# Substitutions in a minibinder against a putative pterin-4-alpha-carbinolamine dehydratase

The target was a putative pterin-4-alpha-carbinolamine dehydratase.

Target sequence: MTEKLSDETRRTVLQPLLESGWELAEDQDAMHKTFEFDNFVEAFGWMTRVAIWAEKWDHHPEWDNVYKTVNVTLTTHDADGLTTLDAKLARKMDGLYGTEKD

Starting binder sequence: MSFEEFAAGVRRLLNAGDAAAFLSFAQSYGRQAIRWFRRLLREESLATVERWLAALRAYAQQDLDDEDRADLQEYIREAEREIARKRR

Here is the predicted structure of the unmutated complex.
């Protein structure tokens, strides 16, 4: 069972993600990142690769795509905030993005 | 990120007993995290490493996916090795 990150530890656990461009939302316990790609096919391809992991972990992002831009929001609704599942998916998104920019 | 910054983070998380947060934090640094954790354990007292190991073992009893379980077990093994070394 995954619980909301505690106030005591949340900043520390999220710090590497903040350094990689994730940002905490002001009005919701959530985090955001915008991913830019060279074209639509690369953006959609990245989304489909992320989807494999999202389905495996039963943890899905809130996101939208316009052309080569994907806007992502992560939160865990059942916990009413950020959990380690959000951090896990965020790391996967970053990792998959890095290999495509090669 | 430096060893000192990593170590400060690990101390905050494991001293709070939050092994889930620790594993998530460490996973951001891949294999460097295990090397830095080993180094950090040598700096800590036996009592601290025993307390951290207890937190890691408690988390290991939960229903973790294969990757998280494998990573967590590697950290557990490092703490166990360091405890054995300190007790000699």
């Amino acid at each position: 069972m995954t619980e909301k990150l505690s106030d005591e530890t949340r900043r520390t656990v999220l710090q590497p993600l903040l350094e990689s461009g994730w940002e905490l939302a002001e009005d919701q316990d959530a985090m955001h990142k915008t991913f830019e790609f060279d074209n639509f096919v690369e953006a959609f391809g990245w989304m489909t690769r992320v989807a494999i992991w999202a389905e495996k972990w039963d943890h899905h992002p809130e996101w939208d795509n316009v052309y080569k831009t994907v806007n992502v929001t992560l939160t865990t609704h059942d916990a009413d905030g950020l959990t380690t599942l959000d951090a896990k998916l965020a790391r996967k998104m970053d990792g998959l993005y890095g290999t495509e920019k090669d | 990120m430096s060893f000192e910054e990593f170590a400060a983070g690990v101390r905050r998380l494991l001293n709070a007993g939050d092994a889930a947060a620790f594993l998530s934090f460490a996973q951001s640094y891949g294999r460097q995290a295990i090397r830095w954790f080993r180094r950090l354990l040598r700096e800590e007292s036996l009592a601290t490493v025993e307390r951290w190991l207890a937190a890691l073992r408690a988390y290991a009893q939960q229903d973790l996916d294969d990757e998280d379980r494998a990573d967590l077990q590697e950290y557990i093994r490092e703490a166990e090795r360091e405890i054995a070394r300190k007790r000699r």

All structures and outcomes here are model predictions, not experimental measurements.

## 1. Position 25

Tyrosine in place of Phe25, in the binder's second helix, improved predicted binding. Both rings packed against the target's Thr12, Val13 and Pro16, so the contacts did not explain the advantage of the added hydroxyl. This mutant became the incumbent, the design on which subsequent substitutions were made.

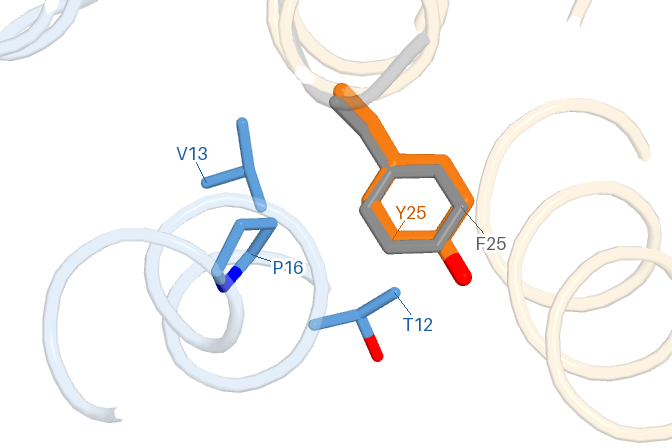
Tyrosine (orange) in place of Phe25 (gray), with the target's Thr12, Val13 and Pro16 (blue). Throughout, dashed lines are the polar contacts of just the one model drawn; the discussion ignores those that don't recur across predictions.

## 2. Positions 13 and 28

As a result of phenylalanine in place of Leu13 and methionine in place of Ser28, much predicted affinity was lost. Leu13, in the first helix, had rested on the target's Thr9 and Thr12, and Ser28, in the second, on Pro16. The mutant could not be placed reliably. Either larger side chain may have crowded the interface, and the incumbent stayed.

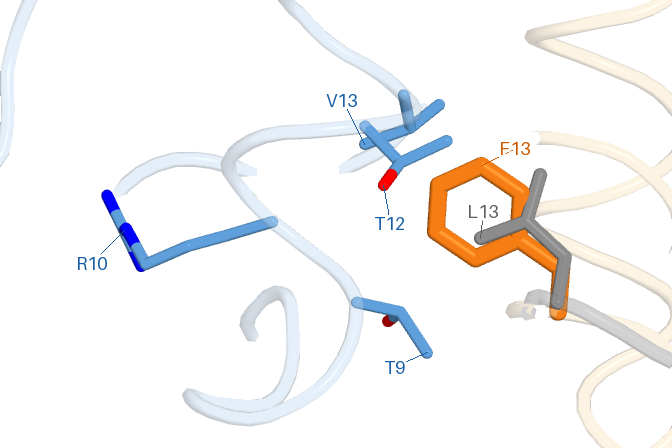
Phenylalanine in place of Leu13, overlaid on the earlier pose, with target residues Thr9, Arg10, Thr12 and Val13.

## 3. Positions 21 and 25

From what the model said, leucine in place of Ala21 with asparagine in place of Tyr25 likely diminished binding sharply. Ala21 had touched the target's Val13, beside the patch covered by Tyr25, and no dependable pose remained. Leucine may have been too bulky, or asparagine too small and polar to replace a ring. Neither was kept.

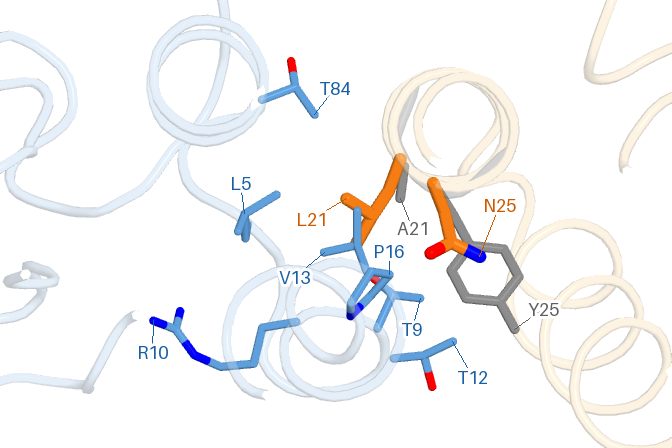
Leucine in place of Ala21 and asparagine in place of Tyr25, overlaid on the earlier pose near the target's Thr9, Thr12, Val13 and Pro16.

## 4. Positions 28 and 62

With asparagine in place of Ser28 and arginine in place of Gln62, modelled binding improved. Asn28 kept serine's contact with the target's Pro16 and also reached Arg91. In a binder loop, Gln62 had only grazed the target's Met1, whereas the longer arginine hydrogen-bonded to its backbone. Meanwhile, the binder's Ala21 and Tyr25 stopped packing on Val13. Either substitution could have supplied the gain, and both entered the incumbent.

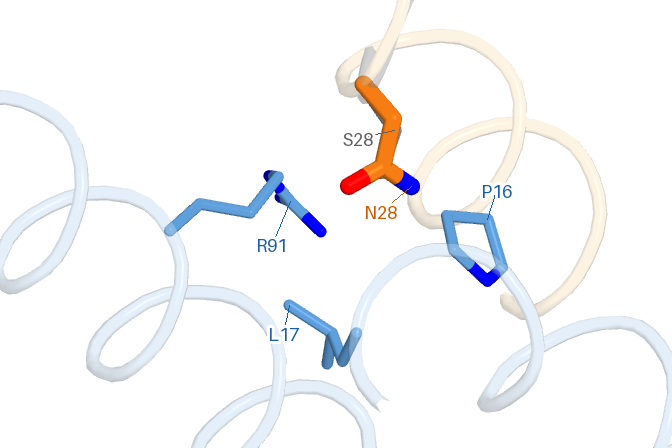
Asparagine in place of Ser28, with the target's Pro16, Leu17 and Arg91.

## 5. Positions 12 and 70

The mutant with valine in place of Arg12 and arginine in place of Ala70 was predicted to bind about as strongly as the incumbent. Valine gave up the first helix's hydrogen bond to the target's Thr12 and merely brushed Glu8, Thr9 and Thr12, while the binder's Leu13 gained packing on Val13. Position 70, in the fifth helix, made no lasting target contact with either side chain. The incumbent stood.

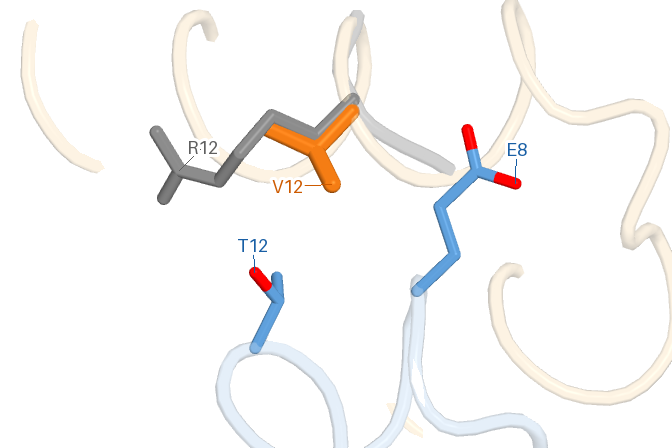
Valine in place of Arg12, with the target's Glu8 and Thr12.

## 6. Positions 12 and 20

Valine in place of Arg12 with glutamate in place of Ala20 had little effect on predicted binding. In the second helix, Ala20 had scarcely reached the target's Thr84, but glutamate packed against it and hydrogen-bonded to it. The binder's Gln27 also gained packing on Arg91. These gains may have offset the lost hydrogen bonds from Arg12 to Thr12 and from Arg62 to Met1. Neither substitution was retained.

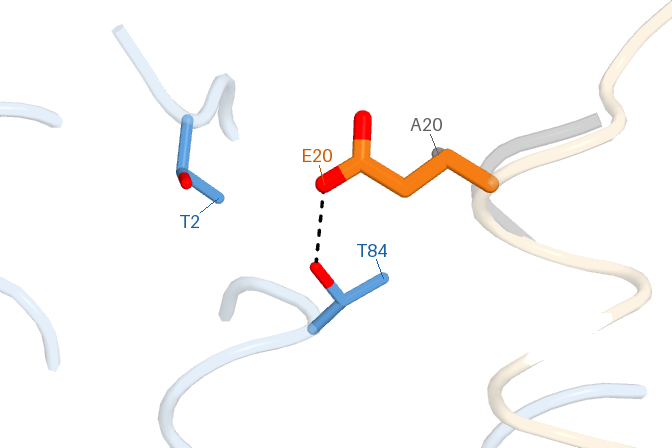
Glutamate in place of Ala20, with the target's Thr2 and Thr84.

## 7. Positions 5 and 20

As a result of glycine in place of Glu5 and glutamate in place of Ala20, modelled affinity was lost. Glu20 again engaged the target's Thr84, and Arg62 again lost its bond to Met1. Position 5 had no persistent target contact before or after, but flexible glycine may have destabilized the first helix. That cause was not isolated, and the incumbent remained.

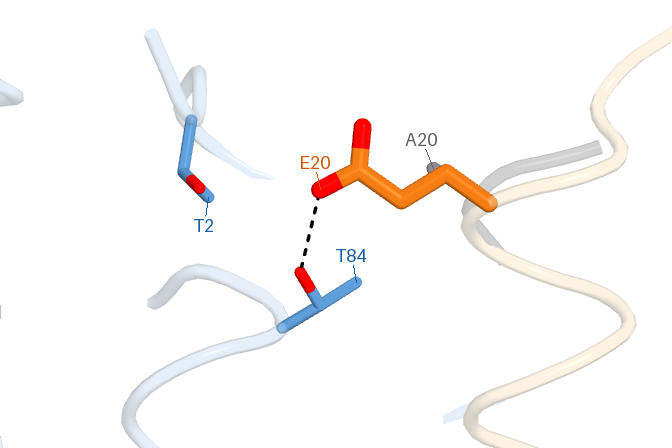
Glutamate in place of Ala20, beside target residues Thr2 and Thr84.

## 8. Positions 29 and 34

According to the model, phenylalanine in place of Tyr29 with valine in place of Ile34 likely had little effect on binding. Either ring at this second-helix position lay against the target's Pro16, and Gln27 added packing on Arg91. Position 34, in the third helix, had no steady hold on the target either way. The incumbent was unchanged.

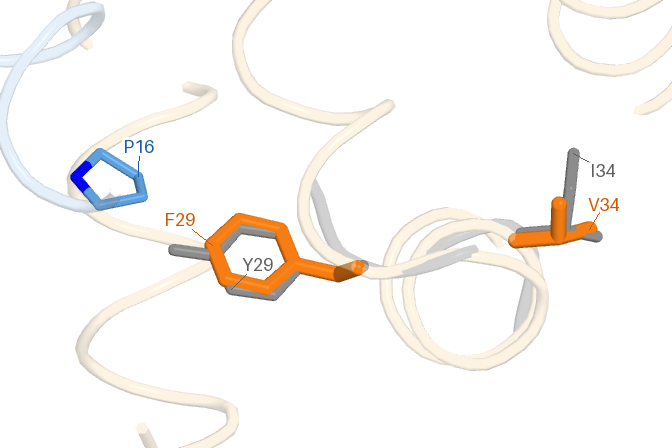
Phenylalanine in place of Tyr29 and valine in place of Ile34, with the target's Pro16.

## 9. Position 68

With tyrosine in place of Asp68, predicted binding weakened greatly. The aspartate, in the fifth helix, had formed a salt bridge with the target's Lys88, and the mutant had no trustworthy pose. A bulky neutral ring could not supply that charge pairing, which plausibly explained the loss. Asp68 stayed.

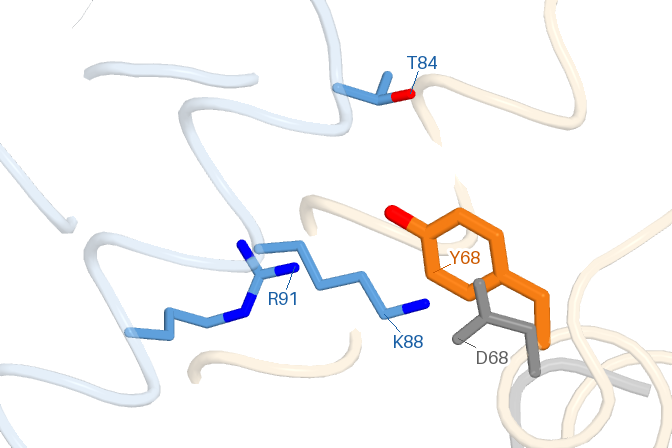
Tyrosine in place of Asp68, overlaid on the earlier pose, with the target's Thr84, Lys88 and Arg91.

## 10. Position 29

The mutant with only phenylalanine in place of Tyr29 probably bound about as strongly, by the model's estimate. Packing on the target's Pro16 persisted, suggesting that the hydroxyl contributed little. The incumbent kept tyrosine.

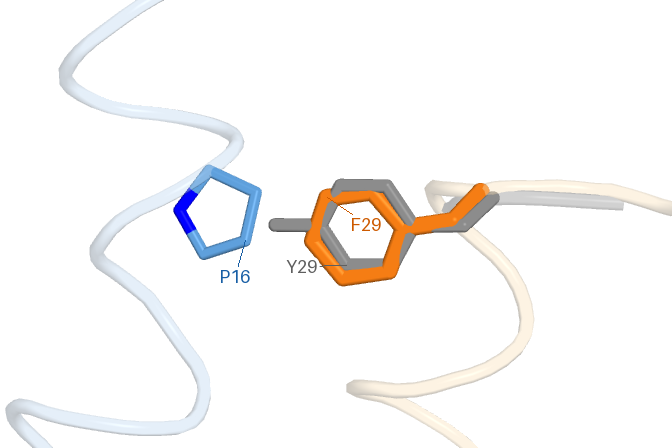
Phenylalanine in place of Tyr29, with the target's Pro16.

## 11. Position 12

Valine in place of Arg12, on its own, had essentially no effect on computed binding. Only glancing contacts with the target's Glu8, Thr9 and Thr12 replaced the hydrogen bond to Thr12. That bond therefore seemed dispensable, perhaps because water could satisfy the same groups. The incumbent kept arginine.

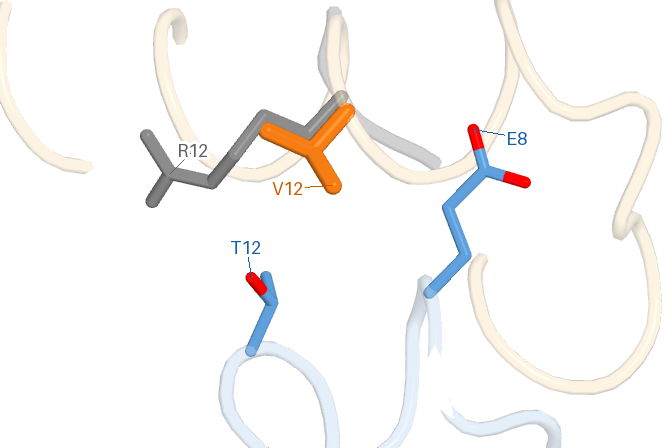
Valine in place of Arg12, beside target residues Glu8 and Thr12.

## 12. Position 20

As a result of leucine in place of Ala20, predicted affinity fell steeply. Where alanine had just skimmed the target's Thr84, leucine packed on Thr84 and Met1. However, the binder's Ala16 lost its packing on Glu8, and Arg62 its bond to Met1. The glutamate mutants had also lost that bond and fared less badly, so leucine's branched, nonpolar bulk may have been the problem. Ala20 stayed.

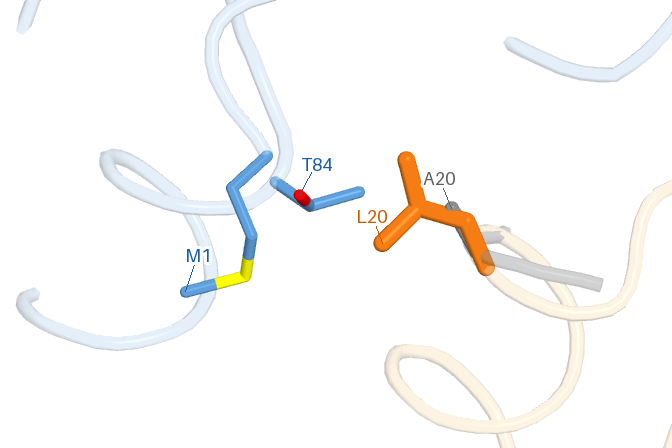
Leucine in place of Ala20, with the target's Met1 and Thr84.

## 13. Position 28

From the model's prediction, arginine in place of Asn28 likely diminished binding severely. Asparagine had packed on the target's Pro16 and Arg91, whereas this mutant found no convincing pose. A long, positive side chain may have crowded the site or repelled Arg91. Asn28 was retained.

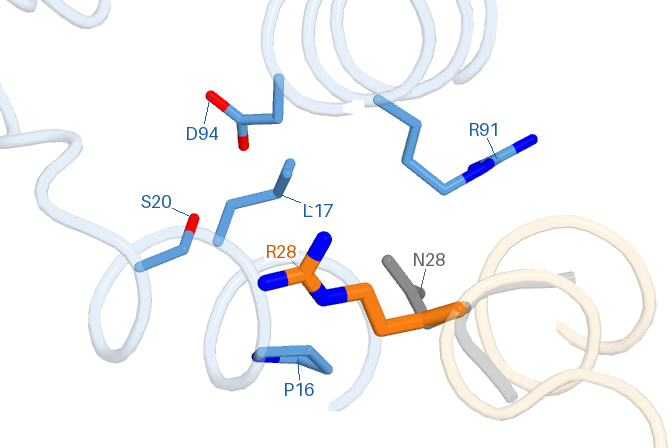
Arginine in place of Asn28, overlaid on the earlier pose, with target residues including Pro16, Arg91 and Asp94.

## 14. Position 18

With threonine in place of Asp18, in the loop between the first two helices, modelled binding weakened greatly. Threonine still packed on the target's Thr9 but lacked aspartate's hydrogen bond to it. Elsewhere, Leu13 gained contact with Val13, and Ala16 lost contact with Glu8. The carboxylate had probably anchored this loop, and Asp18 stayed.

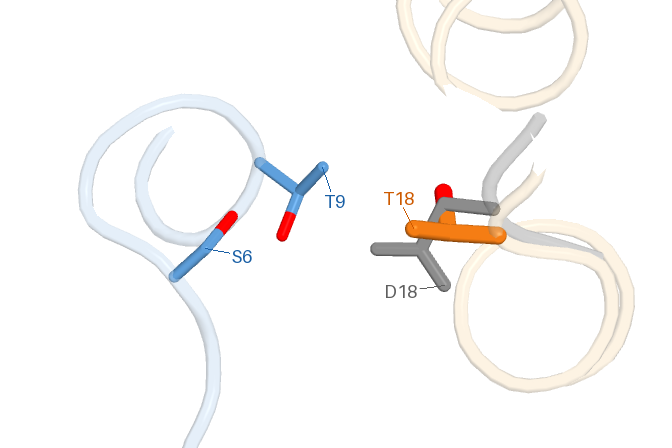
Threonine in place of Asp18, with the target's Ser6 and Thr9.

## 15. Positions 24 and 25

The mutant with threonine in place of Ser24 and phenylalanine in place of Tyr25 was predicted to bind far less strongly. Thr24 still packed on the target's Thr84 but lost serine's hydrogen bonds to Arg91, including one involving backbone, perhaps because of its extra methyl group. Gln27 gained packing on Arg91. Phe25 kept the contacts with Thr12 and Pro16 but reversed an earlier favorable substitution, so both changes may have contributed. The incumbent held.

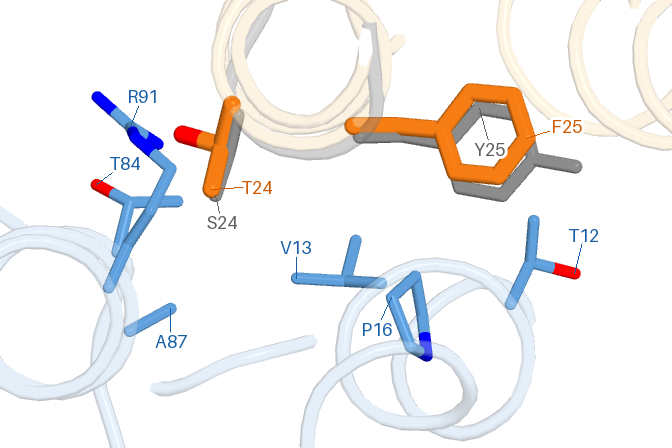
Threonine in place of Ser24 and phenylalanine in place of Tyr25, with target residues including Thr12, Pro16, Thr84 and Arg91.

## 16. Positions 21 and 29

Isoleucine in place of Ala21 with phenylalanine in place of Tyr29 weakened predicted binding drastically. Ala21 had lightly touched the target's Thr9, Val13 and Thr84, and Tyr29 had lain on Pro16, but the mutant's placement was uncertain. Because Phe29 alone had been tolerated, isoleucine was the likelier cause, probably through crowding. Neither was kept.

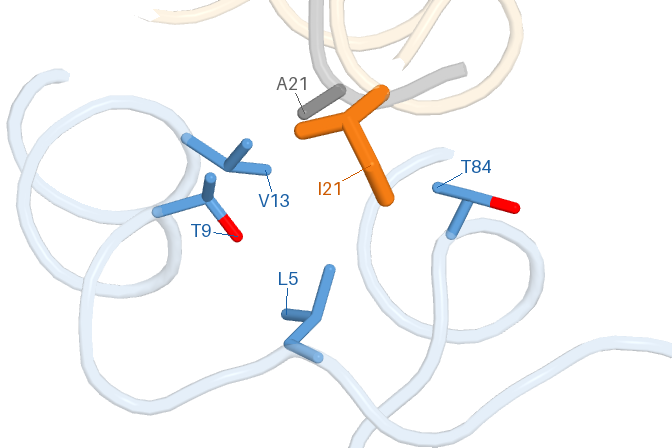
Isoleucine in place of Ala21, overlaid on the earlier pose, with the target's Leu5, Thr9, Val13 and Thr84.

## The final design

The best design was mutant 4, carrying Tyr25, Asn28 and Arg62. It was predicted to bind far better than the starting binder, through a confidently modelled interface.

Final sequence: MSFEEFAAGVRRLLNAGDAAAFLSYAQNYGRQAIRWFRRLLREESLATVERWLAALRAYAQRDLDDEDRADLQEYIREAEREIARKRR

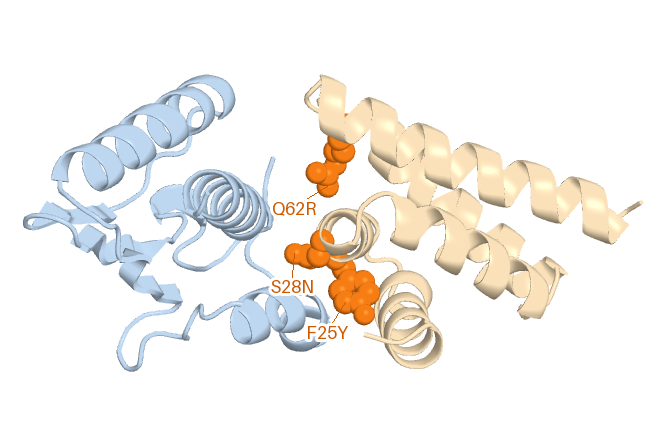
The final complex, with the target pale blue, the binder pale orange and side chains that differ from the start as orange spheres.

## What this target wants from a binder

The predictions favored aromatic rings over the target's Thr12 and Pro16: tyrosine at binder position 25, and tyrosine or phenylalanine at 29. Compact polar side chains suited the surrounding sites, with Asp18 at the target's Thr9, Ser24 at Thr84 and Arg91, Asn28 at Pro16 and Arg91, and Asp68 opposite Lys88. Arg62, reaching the target's Met1, was favored together with Asn28, while position 12 tolerated losing its hydrogen bond.

The binder's Leu13 packed on Thr9 and Thr12, Ala16 packed on Glu8, Gln27 bonded to Arg91, and Asp65 engaged Trp57 and Lys88, though none was varied alone.

The predictions argued against bulky nonpolar side chains at 20 and probably 21, arginine at 28, and replacing the aspartate at 18 with threonine or at 68 with tyrosine. Less conclusively, they also disfavored glycine at 5 and threonine at 24.